# Fitting a nanobody to an acidic site on a cupin domain

Carboxylate groups are costly to take out of water unless they gain new polar partners, whereas hydrophobic side chains tend to favor burial. The site considered here, on an (S)-ureidoglycine aminohydrolase cupin domain-containing protein, placed both kinds of group close together, so a nanobody had to accommodate them at once. All structures and outcomes below came from computational prediction, and none was measured in an experiment.

Target sequence: MSGEQAGGQADALRLVAGALTDAPGLALEHEPVAADQVVAGAPTTGYLALDESDAGEIGVWEMSVGAMRDVEVDEVFVVLAGDATVEFESPALAPIELRPGSVVRLEAGMQTVWTVREALRKVFISR

Starting nanobody: QVQLVETGGGLVQPGGSLRLSCTASGILFSWFSMYWVRQAPGKGLEWLSGINGNGGSTSYARSVKGRFTISRDNAKNTLYLQMNSLQPDDTAVYFCVKVTSSSQRRLVEYYWGQGTQVTVSS

Predicted starting complex, target first:
């Protein structure tokens, strides 16, 4: 049953109250990581917004095997699948190891390196 | 915060050379692609040249390819544009630009320097 975009194109995209979204099963369209962000391999990322409002955005993000540099935005995320390390180059923080069930808060402007060993999928909440 | 300061502009005769510098502060410079962009009097912006964070990949607009060379010195947080064989239609304000791409949200942010004037006249 799709309630997608019907009457809401002028309004923010919203998850339907009381309905289930199967985040692990969503198909995400991938694009290559920009060449200036690649650290190793040929990683790709996928992104799908699920809910957008004045309070922020909820969505699903995925990265294939490889390594990239990135500049973060404000978010909290929960890892659904995968195996990865995030290193923090600015501010200098200890690296973290991601696995299913990991919950992480990132702040805008953090400069990070993501090294993905098994395709990583996360649900994020951004304000 | 982030600052980009261009220097090295000035008056030069046709056929001459200049080297522009852009010094960055407030960022880990080596992480960011940088560009040179110019605006001639009464004209729109022209994106001239880009260089990736480690300097291994460069690009050039057709109008300057072969005459201009972009480079960077990450130890000095400085971007350069070597300009040779200058002609009067190279007269413009030259800006350095930091472009930040976030793969988390497909966002692109531009940060501009104040610009430096280059005038080529006989």
């Amino acid at each position: 049953m799709s309630g997608e975009q019907a009457g809401g194109q002028a309004d923010a995209l919203r998850l339907v109250a009381g309905a289930l979204t199967d985040a692990p099963g969503l198909a995400l369209e991938h694009e290559p990581v920009a060449a200036d962000q690649v650290v190793a391999g040929a990683p790709t990322t996928g992104y799908l917004a699920l809910d957008e409002s004045d309070a922020g955005e909820i969505g699903v993000w995925e990265m294939s095997v490889g390594a990239m540099r990135d500049v973060e935005v404000d978010e909290v995320f929960v890892v659904l699948a995968g195996d990865a390390t995030v290193e923090f180059e600015s501010p200098a923080l200890a690296p973290i190891e991601l696995r299913p069930g990991s919950v992480v808060r990132l702040e805008a402007g953090m400069q990070t390196v993501w090294t993905v060993r098994e395709a990583l999928r996360k649900v994020f909440i951004s304000r | 915060q982030v600052q980009l300061v261009e220097t090295g502009g000035g008056l030069v005769q046709p056929g001459g050379s200049l080297r522009l510098s852009c010094t960055a502060s407030g960022i880990l410079f080596s992480w960011f692609s940088m560009y040179w962009v110019r605006q001639a009097p009464g004209k729109g912006l022209e994106w001239l040249s880009g260089i990736n964070g480690n300097g291994g990949s460069t690009s050039y607009a057709r109008s300057v390819k072969g005459r201009f060379t972009i480079s960077r010195d990450n130890a000095k947080n400085t971007l350069y544009l070597q300009m040779n064989s200058l002609q009067p239609d190279d007269t413009a304000v030259y800006f350095c630009v930091k472009v930040t791409s976030s793969s988390q949200r497909r966002l692109v942010e531009y940060y501009w320097g104040q610009g430096t004037q280059v005038t080529v006249s006989s």

Residues are numbered sequentially along each chain, not by an antibody scheme. Every substitution was in the binder, and each trial was built on and compared with the best design so far.

## Trial 1: R105Y/L107I

In CDR3, an arginine became tyrosine and a leucine became isoleucine. The starting design could not be placed reliably on the target, so none of its residues had known contacts. The pair was predicted to weaken binding and was dropped. The variant's placement was also uncertain, leaving no structural explanation.

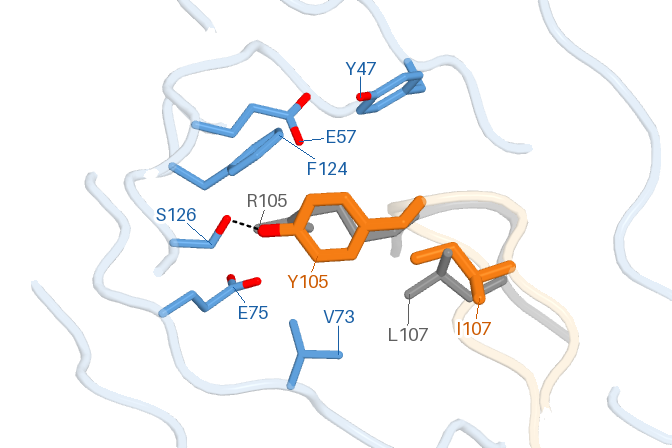
R105Y/L107I, with old side chains in gray, new ones in orange, and target residues including E57, E75 and F124 in blue. Each close-up shows one of several predicted models, with close polar atoms joined by dashes; the description keeps to bonds found in a majority of the models.

## Trial 2: F32L/S33A/N52S

These substitutions removed an aromatic ring and a hydroxyl from CDR1 and shortened a polar side chain in CDR2. Predicted binding was impaired, and there were no dependable contacts to show why.

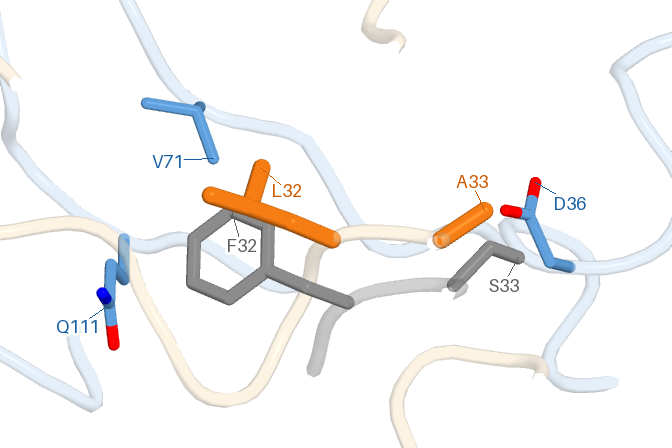
F32L/S33A beside target D36, V71 and Q111.

## Trial 3: S103M/R105N

CDR3 received a flexible, nonpolar methionine and traded a positive charge for a neutral amide. Predicted binding was essentially unchanged. The binder's position remained unresolved, and the starting design was kept.

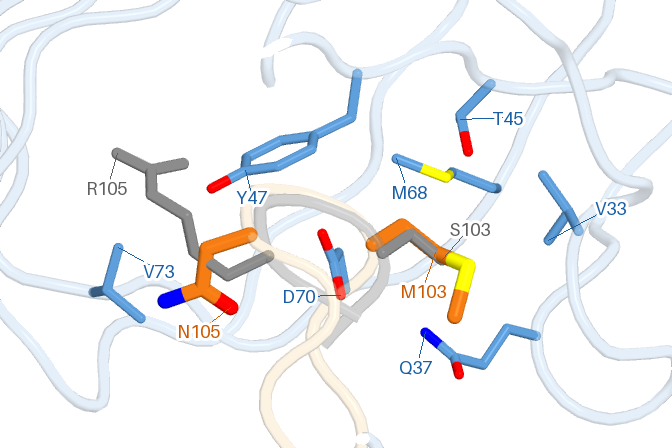
S103M/R105N with target residues including Q37, M68, D70 and V73.

## Trial 4: S33N/S102H/R106V

Serines in CDR1 and CDR3 grew into larger polar residues, while R106 became a small hydrophobe. The combination was predicted to impair binding and yielded no trustworthy complex.

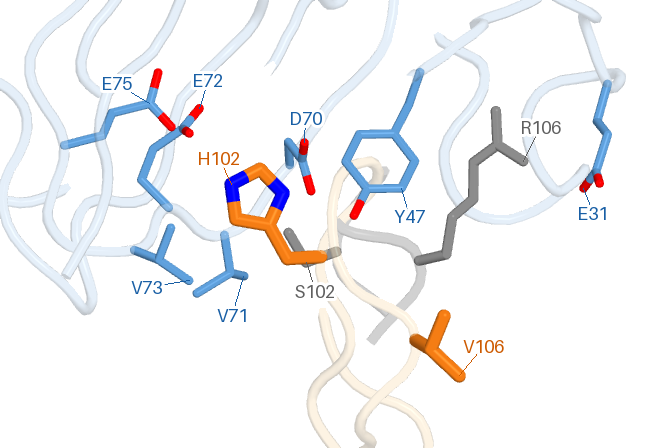
S102H/R106V with target residues including E31, Y47, V71 and E72.

## Trial 5: W31H/Q104F

The CDR1 tryptophan shrank to histidine, and a CDR3 glutamine exchanged its amide for a phenyl ring. Binding was predicted to weaken, again without an interface clear enough to interpret.

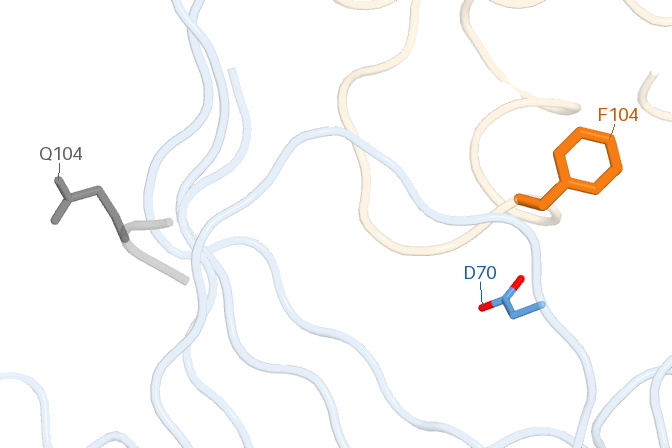
Q104F near target D70, with the old binder superimposed on the new pose.

## Trial 6: L28H/R105F/R106N

This trial made a CDR1 leucine more polar and neutralized both CDR3 arginines. It was predicted to impair binding. Losing positive charge may have been unhelpful against an acidic target, but no reliable geometry supported that inference.

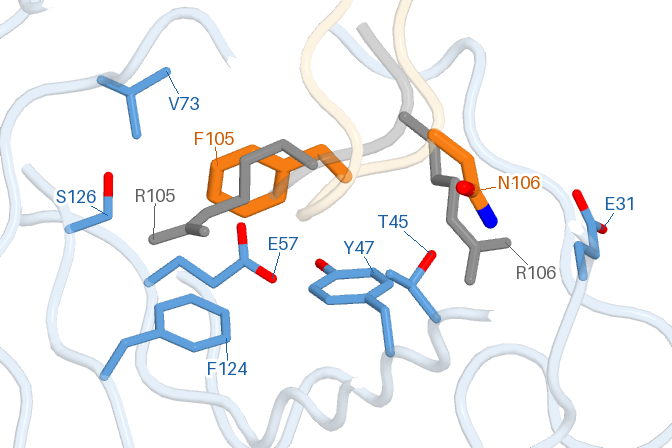
R105F/R106N with target residues including E31, Y47, V73 and F124.

## Trial 7: W31Y/F32L

Two adjacent CDR1 aromatics were replaced by smaller side chains. Computed binding weakened. With the binder's orientation unsettled, the loss could not be traced to either position.

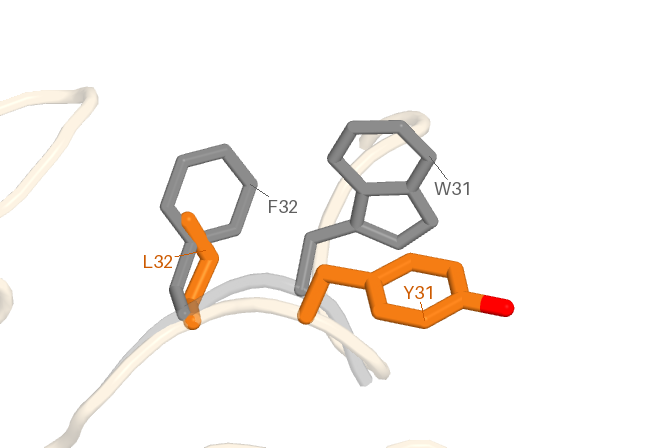
W31Y/F32L, with the old binder overlaid on the new pose and no target residue near enough to draw.

## Trial 8: W31S/T100V/S103H

CDR1 lost its indole ring, while CDR3 swapped a hydroxyl for a methyl at position 100 and gained an imidazole at 103. Together these were predicted to weaken binding, and the contacts stayed undefined.

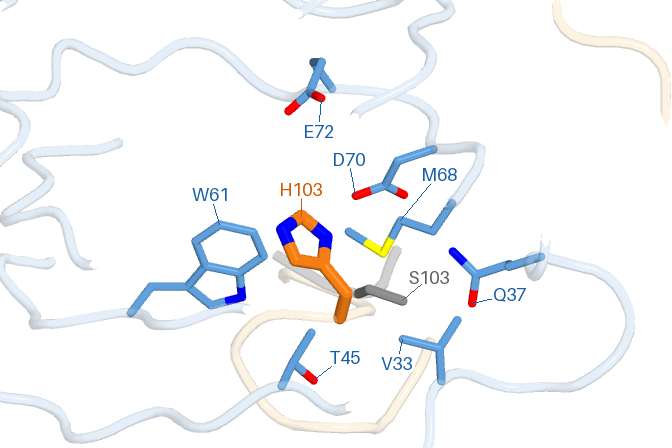
S103H among target residues including Q37, W61, M68 and D70.

## Trial 9: W31D/S102V/S103W

An acid replaced the CDR1 tryptophan, and two CDR3 serines became hydrophobic. The set was predicted to impair binding, with no credible arrangement to explain it. The starting sequence remained the best design so far.

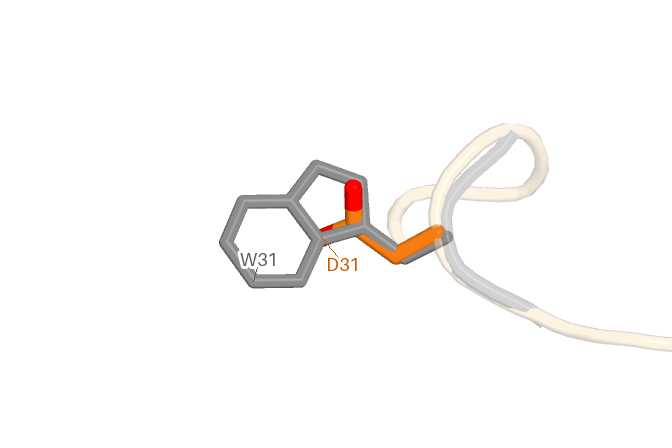
W31D, with the old binder superimposed on the new pose and no target residue within drawing range.

## Trial 10: S102Y/R105H

Two CDR3 residues with no established contacts were replaced by rings capable of hydrogen bonding. The pair was predicted to improve binding and was carried forward.

A defined interface now emerged. Binder Y102 lay against target V71, E72 and V73. Binder H105 hydrogen-bonded to target E57 and E75 while resting on V73 and F124. Polar rings plausibly suited this patch because they could cover nonpolar atoms and, in histidine's case, also partner a carboxylate. Neither substitution was tested alone, so the credit belonged to the pair.

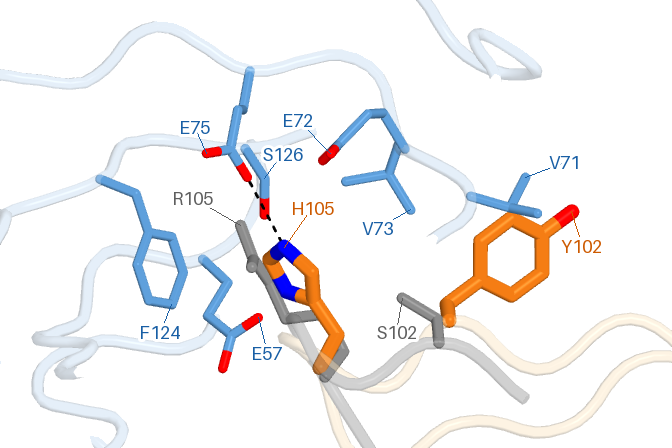
S102Y/R105H with target residues including E57, V71, V73, E75 and F124.

## Trial 11: I27F/L28T/S103V

In CDR1, I27 had only grazed target Q111, whereas L28 had leaned on target E89, S90 and Q111 and made a backbone hydrogen bond with Q111. In CDR3, S103 had held target D70 through both backbone and side-chain hydrogen bonds. Replacing all three was predicted to strengthen binding, and this became the best design so far.

F27 had no persistent partner, and T28 just brushed target Q111. V103 kept the backbone bond and nestled against target Q37, M68 and D70. Elsewhere, binder S33 gained a hydrogen bond to target D36, and binder R106 met target E31 but lost its hydrogen bond to T45. The added packing at 103 may have outweighed the lost contacts, although its contribution was not isolated.

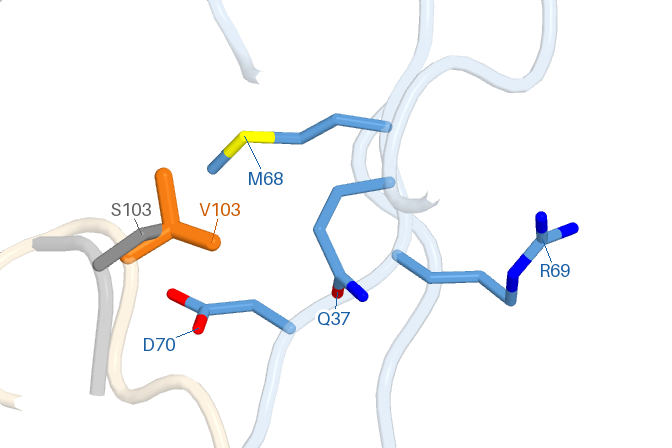
S103V beside target Q37, M68, R69 and D70.

## Trial 12: F32S/H105S

Binder F32 had covered target V71 and Q111, and binder H105 had touched target V73 and F124 while hydrogen-bonding to E75. Changing both to serine was predicted to weaken binding severely, and the variant was discarded.

The complex could no longer be modelled with confidence. Serine was probably too short to fill either ring's place, though the damage could not be divided between them.

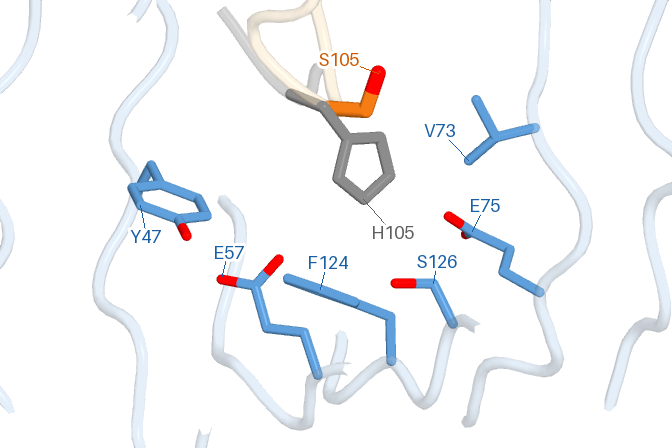
H105S with target residues including V73, E75 and F124.

## Trial 13: T100N/S101I/Y102F

Along CDR3, T100 had contacted target V71, S101 had contacted target Q37, and Y102 had spanned target V71 and V73. The triple substitution was predicted to impair binding and was not kept.

N100 made no lasting contact, and I101 only skimmed target Q37, D70 and V71. F102 lay against target V71, E72 and V73. Binder W31 also reached target V113, and binder N52 touched and hydrogen-bonded to target D36. Losing threonine's fit against V71, or the tyrosine hydroxyl, might have cost more than these additions returned.

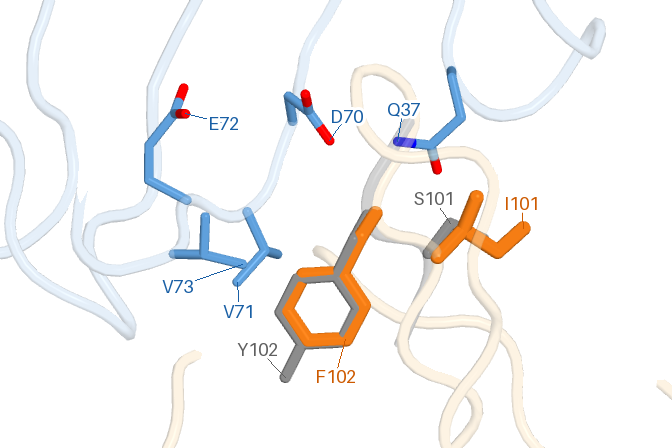
S101I/Y102F with target Q37, D70, V71, E72 and V73.

## Trial 14: S101I/V103I

Binder S101 had rested on target Q37, and binder V103 on target Q37, M68 and D70, with a backbone hydrogen bond to D70. With isoleucine at both positions, binding was predicted to improve, and both were retained.

I101 made a backbone hydrogen bond with target Q37. I103 preserved valine's contacts and extended to target V33, suggesting that its extra carbon filled available space. Binder W31 gained a hydrogen bond to target E89, and binder N52 again engaged target D36. S101I had now appeared in both a gain and a loss, so its own effect remained uncertain.

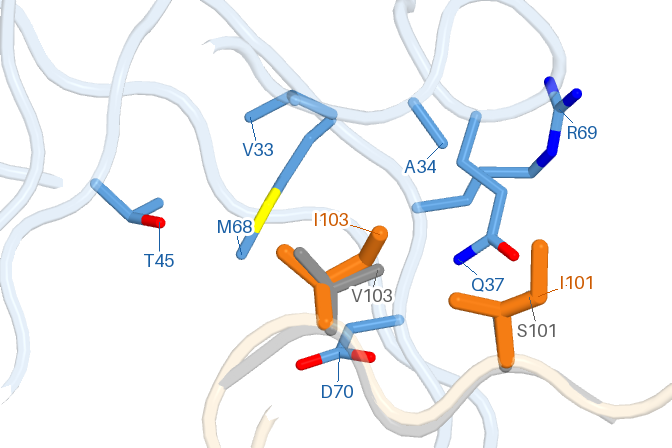
S101I/V103I with target residues including V33, Q37, M68 and D70.

## Trial 15: I101K/Q104R

Two positive charges entered CDR3. I101 had made its backbone bond with target Q37. Q104 had sat against target W61 and W114, hydrogen-bonding to D70, E72 and K122, with a further backbone bond to D70. Predicted binding was sharply impaired, and the substitutions were rejected.

No reliable placement survived. Glutamine's amide can both donate to carboxylates and accept from lysine, whereas the longer arginine side chain only donates and might have been repelled by target K122. The lysine at binder position 101 could also have contributed.

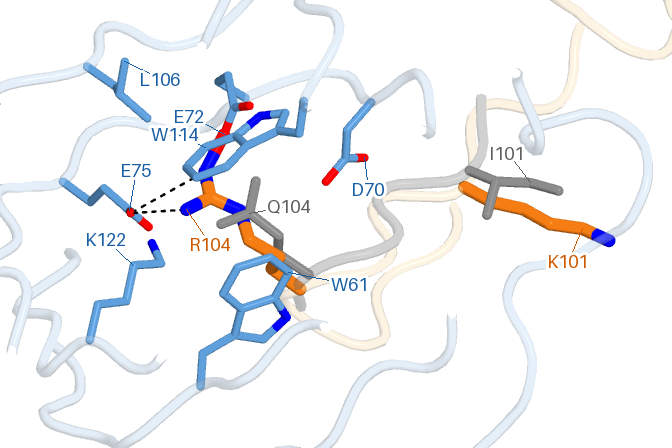
I101K/Q104R with target residues including W61, D70, E72, W114 and K122.

## The combined design: I27F/L28T/S101I/S102Y/S103I/R105H

The best design overall came from trial 14 and carried the substitutions accumulated in trials 10, 11 and 14. It was predicted to bind far more strongly than the start, although confidence in its interface was only moderate.

Final nanobody: QVQLVETGGGLVQPGGSLRLSCTASGFTFSWFSMYWVRQAPGKGLEWLSGINGNGGSTSYARSVKGRFTISRDNAKNTLYLQMNSLQPDDTAVYFCVKVTIYIQHRLVEYYWGQGTQVTVSS

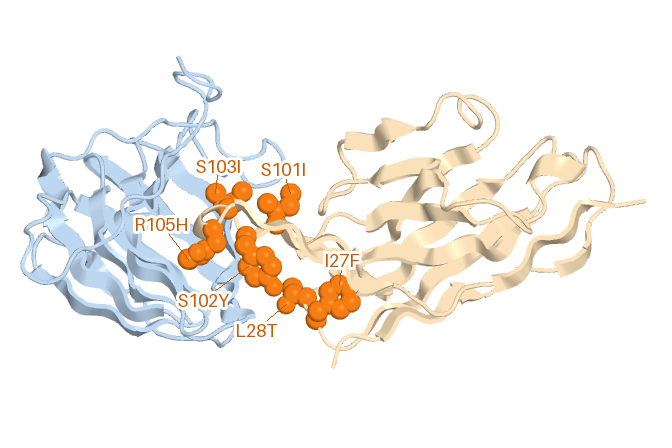
The whole final complex, with the target in pale blue, the binder in pale orange, and side chains that differ from the start as orange spheres.

## What this target wanted from a binder

The predictions favored an interface carried mainly by CDR3. At its center, a neutral glutamine at 104 linked target D70, E72 and K122, beside a branched hydrophobe at 103 that reached target V33 and M68. Threonine at 100 and tyrosine at 102 covered target V71, and histidine at 105 combined packing on target V73 and F124 with a hydrogen bond to E75. Position 101 contributed a backbone bond, while arginine at 106 formed a salt bridge with target E31, lay against Y47 and bonded to the backbone of T45.

Outside CDR3, the favored design kept aromatics at 31 and 32 over target V71 and Q111. Small polar residues supplied hydrogen bonds, binder T28 to target Q111 and binder S33 and N52 to target D36.

The predictions disfavored cutting the rings at 32 and 105 down to serine, and placing positive charges at 101 and 104 despite the site's acidity. Every variant that replaced W31 or T100 also fared worse. Because substitutions always came in groups, these preferences applied more firmly to the combinations than to any single residue.